A lone phenylalanine stands among the mostly acidic and polar residues of the site examined here. The target was an LTXXQ motif family protein from Flavobacteriaceae, possibly a single domain of it, and the binder was a 63-residue minibinder with two helices. All structures and effects on binding were computed, and none was measured by experiment.

Target sequence: MSVRIFYTIGLLLLISVSQSHAQNKSDEQIQRERLEKKFIEDHNDRILEFIKLLNADDFQKEIIKQKIQSYYQEKKAIQTADLKYFEKEEQLKSLDINHFADIKDIVSEDTMNAIKNFTQNNNSEIKKQKKKRNKKSN

Starting binder: MKKLKKVLKILSLLGKYFIKFIPEIIQEALKKGKKKKKIKKKVKKAKKSFLKIEKRLLKKYLK

Predicted structure:
Amino acid sequence: MSVRIFYTIGLLLLISVSQSHAQNKSDEQIQRERLEKKFIEDHNDRILEFIKLLNADDFQKEIIKQKIQSYYQEKKAIQTADLKYFEKEEQLKSLDINHFADIKDIVSEDTMNAIKNFTQNNNSEIKKQKKKRNKKSN
Amino acid sequence: MKKLKKVLKILSLLGKYFIKFIPEIIQEALKKGKKKKKIKKKVKKAKKSFLKIEKRLLKKYLK
């Protein structure tokens, strides 16, 4: 009964929301909620620290912040979608190519490269980016 | 001109971000009790950035 497996997975997701009978939070549930909240805050702090270090003005930084936040929202939507693994991978590639394209002419090339490295986590390529010149805008 | 159409499309996008950004500056400053002079300074800086980007786009695409 492969349909039962999908019901079990869906029910597990709903159980985390509808544990109404055990609304008395144990110390373990309180600790888990604190860790989850801390994880979200750390992610947001990581974005803000990245933005702070950019060589861009405050107007550009706000645009970049909104683009990065929407990037992660769309990425999460794709990852949690009811799609086959190959379809998710294809949509994630399309997101990486297209999401930041609209700001290409609004920010500098160096800033665009920094955004791509931050959001797409290309660690070995980051070390080998010395071929890309560190051009300062005039 | 085809280049002019591209520049206008990018400027339209830039304008959308600018229109969203100005109210957020004002609301944040009012929430923090900041003086009117500091709010005007932030808005003026955002306008300078917009005009700087506009000038750069015109130079790049309408040489």
């Amino acid at each position: 009964m492969s349909v039962r497996i999908f019901y079990t997975i869906g029910l597990l997701l709903l159980i985390s929301v509808s544990q109404s009978h055990a609304q008395n939070k144990s110390d373990e549930q309180i600790q888990r909620e604190r860790l989850e909240k801390k994880f979200i805050e750390d992610h947001n702090d990581r974005i803000l620290e990245f933005i702070k270090l950019l060589n861009a003005d405050d107007f550009q930084k706000e645009i970049i912040k909104q683009k990065i936040q929407s990037y992660y929202q769309e990425k999460k939507a794709i990852q949690t979608a009811d799609l086959k693994y190959f379809e998710k991978e294809e949509q994630l590639k399309s997101l990486d190519i297209n999401h930041f394209a609209d700001i290409k002419d609004i920010v500098s090339e160096d800033t665009m490269n920094a955004i791509k490295n931050f959001t797409q986590n290309n660690n070995s390529e980051i070390k080998k980016q010395k071929k890309k010149r560190n051009k300062k805008s005039n | 001109m085809k280049k002019l159409k591209k520049v206008l499309k990018i400027l339209s996008l830039l304008g959308k971000y600018f229109i969203k950004f100005i109210p957020e500056i004002i609301q944040e400053a009012l929430k923090k009790g900041k003086k009117k002079k500091k709010i005007k300074k932030k808005v003026k800086k955002a306008k300078k950035s917009f005009l700087k980007i506009e000038k750069r786009l015109l130079k790049k695409y309408l040489k």

The starting binder had no reliable modelled placement on the target and served as the first reference. Each mutant was built from, and compared with, the reference, meaning the best design up to that point. All substitutions were in the binder.

Following L13A and F21R, the binder was predicted to bind more weakly. Both substitutions removed hydrophobic surface from helix 1, but neither mutant nor reference docked reliably, so contacts could not explain the decline.

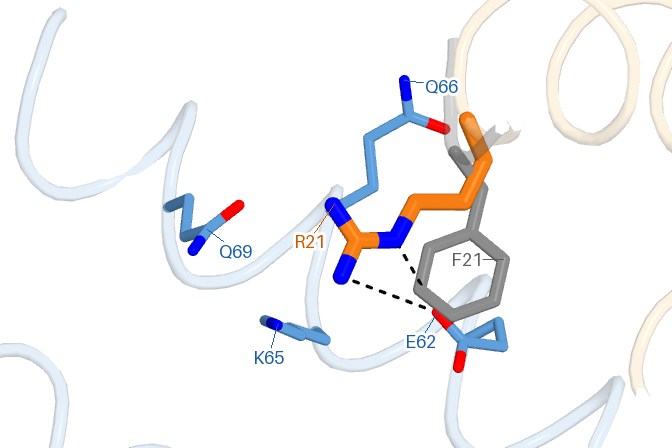
F21R overlaid near target E62, K65, Q66 and Q69, with the old side chain gray, the new one orange and target residues blue. The close-ups each come from a single predicted structure, whose polar contacts are dashed; some don't hold up in repeat predictions, and the text doesn't count them.

Predicted binding after E24K and I53P was reduced. The first reversed a charge in helix 1, and the second put proline in helix 2. Proline may have disrupted that helix, although there was again no dependable complex to inspect.

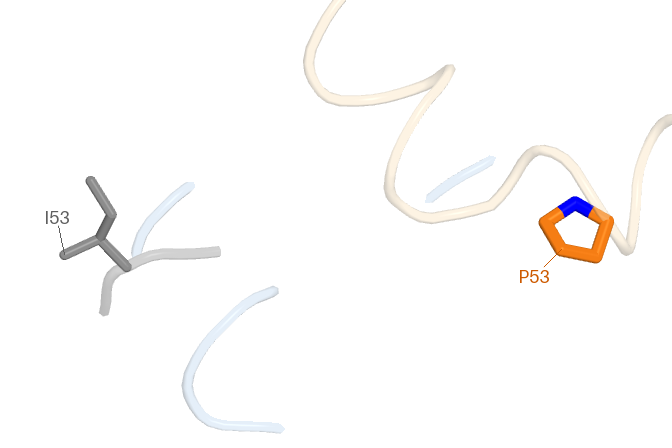
I53P in an overlay, with no target residue close enough to draw.

On the prediction, F18Y with Y61K made binding weaker. The pair added a hydroxyl to helix 1 and traded an aromatic ring for a positive charge in helix 2. The placement stayed uncertain, leaving the cause unresolved.

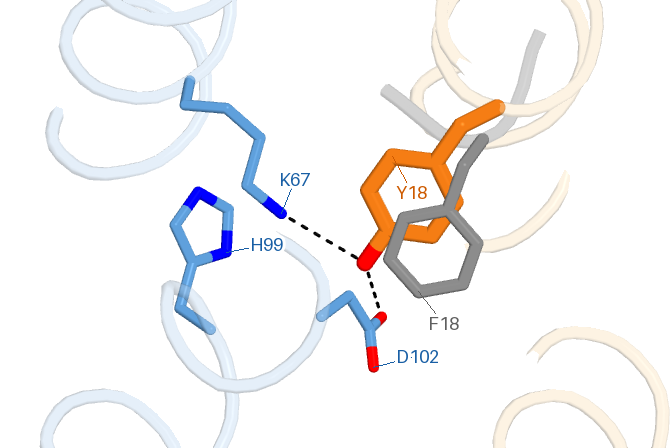
F18Y overlaid near target K67, H99 and D102.

For F18Y with F50S, computed binding was down. Serine removed a large nonpolar side chain from helix 2, and no credible interface emerged. The starting binder remained the reference.

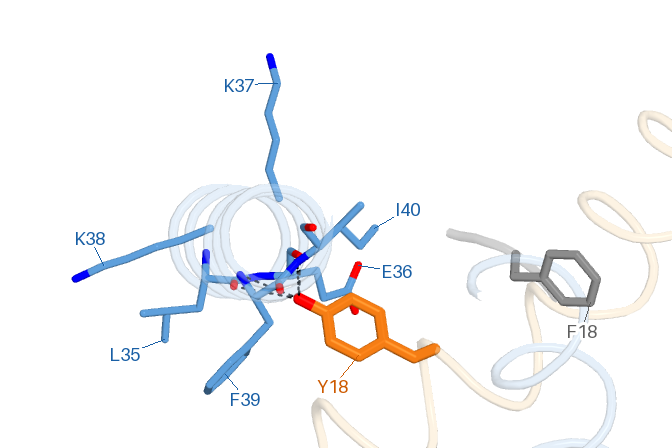
F18Y overlaid near target residues L35 to I40.

The mutant combining F18Y and F21Y gained predicted affinity and became the reference. A defined complex appeared, with binder Y18 against target F59, the site's phenylalanine, and binder Y21 against target D58, F59 and E62. Tyrosine keeps the aromatic ring while adding a polar tip, which may suit a hydrophobic patch with an acidic rim. F18Y had also featured in two weaker mutants, and neither substitution was tested alone.

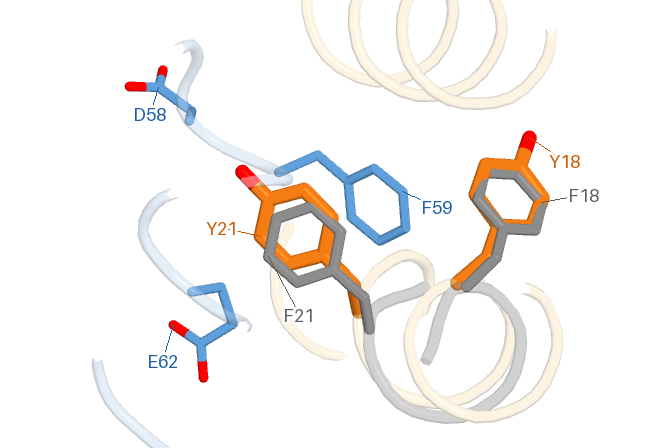
F21Y and F18Y with target D58, F59 and E62.

Following L14F, K20R and L57R, the binder was predicted to bind far more weakly, and its placement became unreliable. In the reference, binder L14 had rested on target F59 and I106, binder L57 had lain against target D105, and binder K20 had only grazed target Q66. Crowding at position 14 was plausible, but the three effects could not be separated.

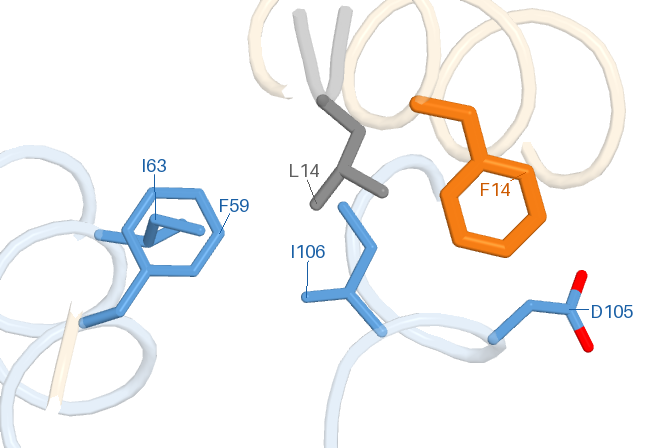
L14F superposed on the reference complex, with target F59, I63, D105 and I106.

Predicted binding after E24L was improved, and this mutant became the reference. The glutamate in helix 1 had sat close to target E62, a like charge, whereas leucine packed against that residue. Relief of repulsion and added nonpolar contact probably outweighed the loss of binder Y17's contact with target Q66.

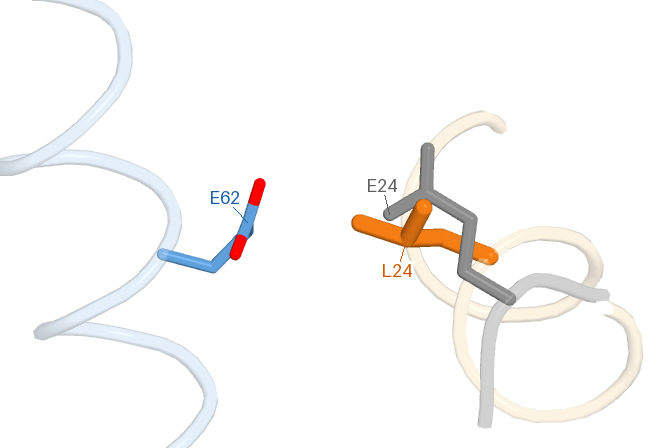
E24L beside target E62.

On the prediction, L14W made binding much weaker. Leucine had bridged target F59 and I106, and with tryptophan no trustworthy complex remained. This single substitution suggested that the space between those residues could not accommodate a bulky ring system.

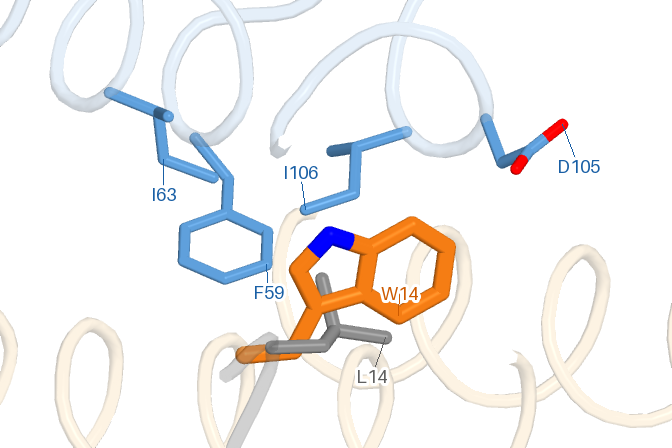
L14W superposed on the reference complex, with target F59, I63, D105 and I106.

For K6E with F50I, computed binding was essentially flat, and the reference was kept. Binder position 6 gave up a marginal contact with target D105, while isoleucine took over the phenylalanine's packing on target F59. Binder A46 also came to rest on F59, but binder Y21 lost target D58 and binder I53 lost target Q60. These shifts may have offset one another.

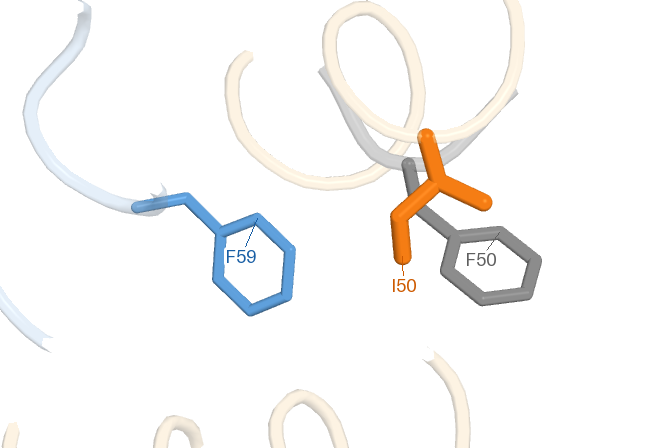
F50I beside target F59.

The mutant carrying A46W and S49K lost much of its predicted affinity, along with its defined placement. In helix 2, A46 had just brushed target F59, while S49 had packed on it and hydrogen-bonded to target D57. Both replacements were much larger and may have obstructed this close approach, even though lysine complements aspartate in charge.

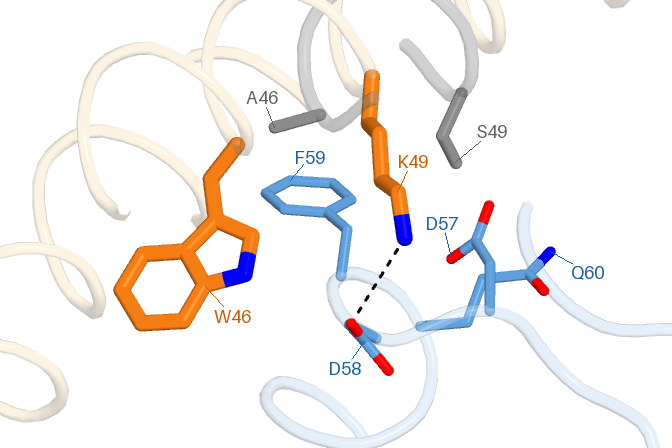
S49K and A46W with target D57, D58, F59 and Q60.

Following L14I, F50Y and L57M, the binder was predicted to bind far more weakly and no longer docked reliably. The original side chains had contacted target F59 and I106, F59, and D105, respectively. Isoleucine matches leucine in size but branches nearer the backbone, so shape may have mattered at position 14, although this mutant did not isolate it.

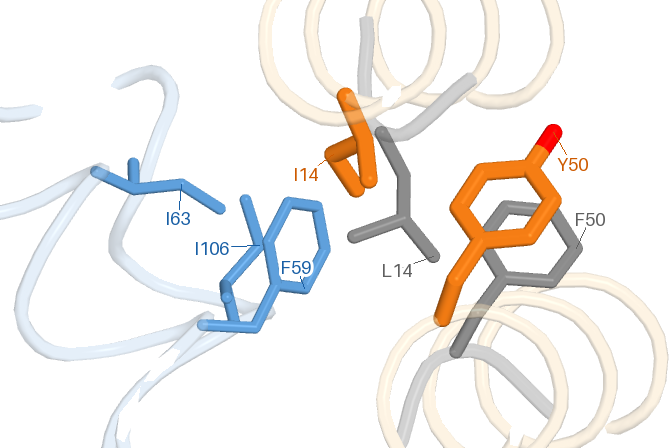
L14I and F50Y with target F59, I63 and I106.

Predicted binding after I10W and L24Y was sharply reduced, with no dependable complex. Binder I10 had lain against target D105 and binder L24 against target E62, at opposite ends of helix 1's contact surface. One or both aromatic replacements may have been too bulky.

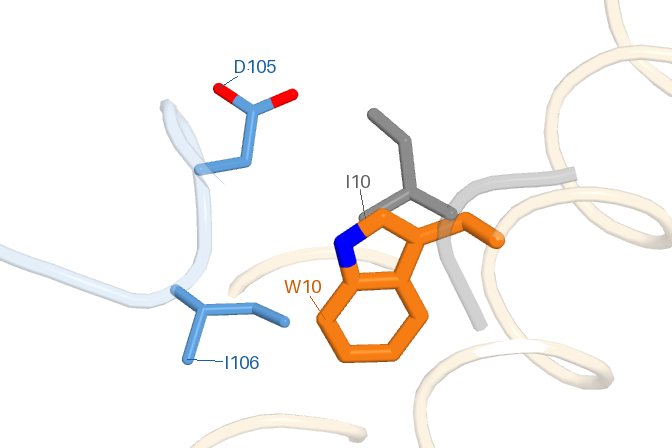
I10W with target D105 and I106.

On the prediction, S49N with L57H made binding much weaker, and the placement turned uncertain. The substitutions replaced the serine bonded to target D57 and the leucine resting on target D105. Both new side chains can form hydrogen bonds, so that ability was apparently insufficient without a suitable fit.

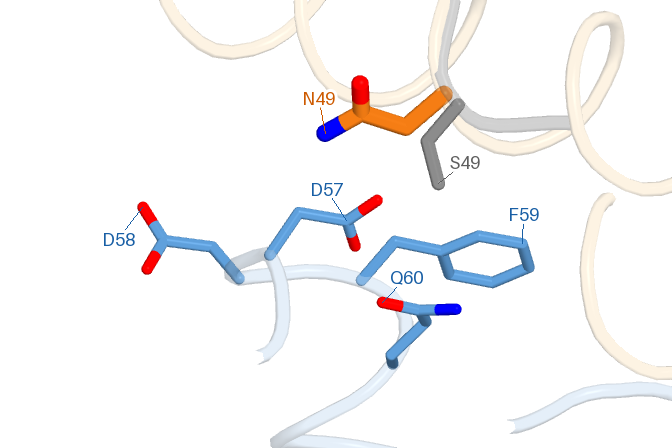
S49N superposed on the reference complex, with target D57, D58, F59 and Q60.

For K35S with K52R, computed binding was up, and the mutant became the reference. Loop position 35 made no persistent target contact as either residue. In helix 2, K52 had made none either, but arginine formed a salt bridge with target D57, and binder Y17 regained target Q66. Arginine's longer reach and broad charged group offered a likely explanation, though it was not tested alone.

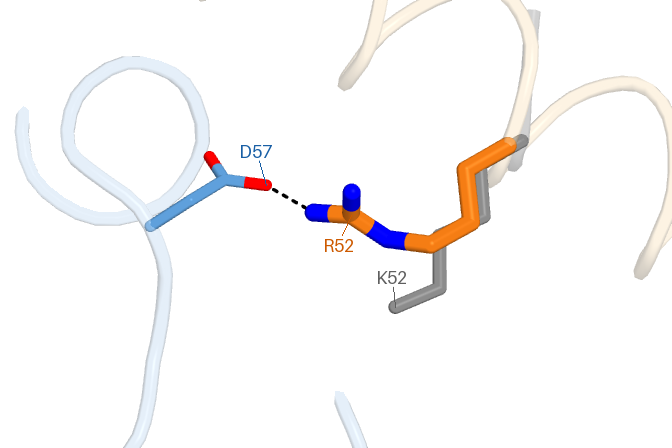
K52R beside target D57.

The Y21V mutant lost predicted affinity. Valine kept target F59 and E62 and picked up I63, but gave up D58. Binder Y17 also shifted, leaving target F59 and Q66 to hydrogen-bond with D102 and pack on I103 and I106. The new contacts apparently did not make up for reduced aromatic cover of F59.

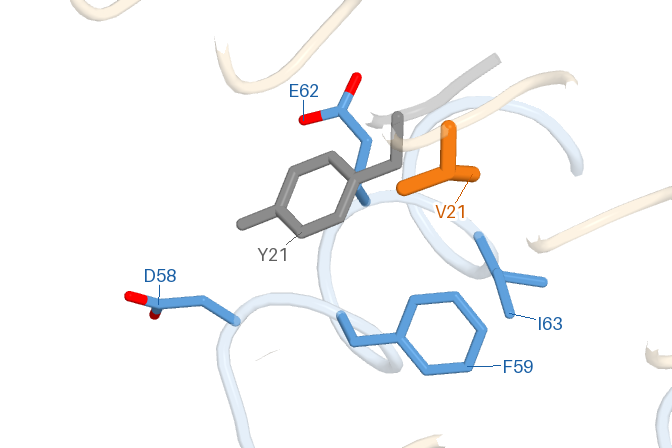
Y21V with target D58, F59, E62 and I63.

Following K20D, F50Y and L57I, the binder was predicted to bind more strongly, and the mutant became the reference. Binder position 20 had no lasting target contact before or after, position 50 still packed on target F59, and position 57 still packed on target D105. These unchanged partners did not explain the gain. Because tyrosine was tolerated at position 50 here, the earlier loss with L14I, F50Y and L57M more likely involved the other two substitutions.

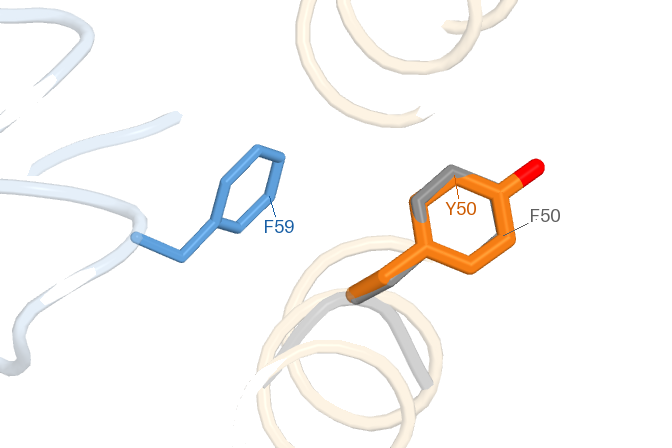
F50Y beside target F59.

This mutant was the best design overall, with a confidently modelled interface and far stronger predicted binding than the starting binder. It carried F18Y, K20D, F21Y, E24L, K35S, F50Y, K52R and L57I.

Final binder: MKKLKKVLKILSLLGKYYIDYIPLIIQEALKKGKSKKKIKKKVKKAKKSYLRIEKRILKKYLK

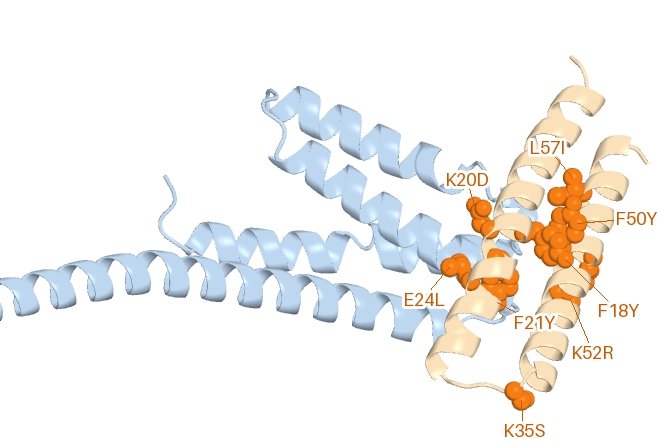
The final complex, with the target pale blue, the binder pale orange and side chains that differ from the start as orange spheres.

The predictions favored enclosing target F59 with both helices, through binder L14, Y17, Y18, Y21, S49, Y50 and I53. They favored leucine at position 14, tyrosines at 18 and 21, and the small serine at 49, while position 50 accepted phenylalanine, isoleucine or tyrosine in the combinations tested. Binder L13, L14 and I53 extended the nonpolar contact to target I106.

Around this core, the preferred design met target D57 with a hydrogen bond from binder S49 and a salt bridge from R52. It met target D105 with a salt bridge from binder K60, a hydrogen bond from Y61 and aliphatic packing from I10 and I57. Beside target E62, leucine was favored at binder position 24.

The predictions argued most directly against tryptophan at binder position 14, valine at 21 and glutamate at 24. On evidence from combined substitutions only, they also disfavored other replacements of L14, larger side chains at 10, 24, 46 and 49, and arginine, histidine or methionine at 57.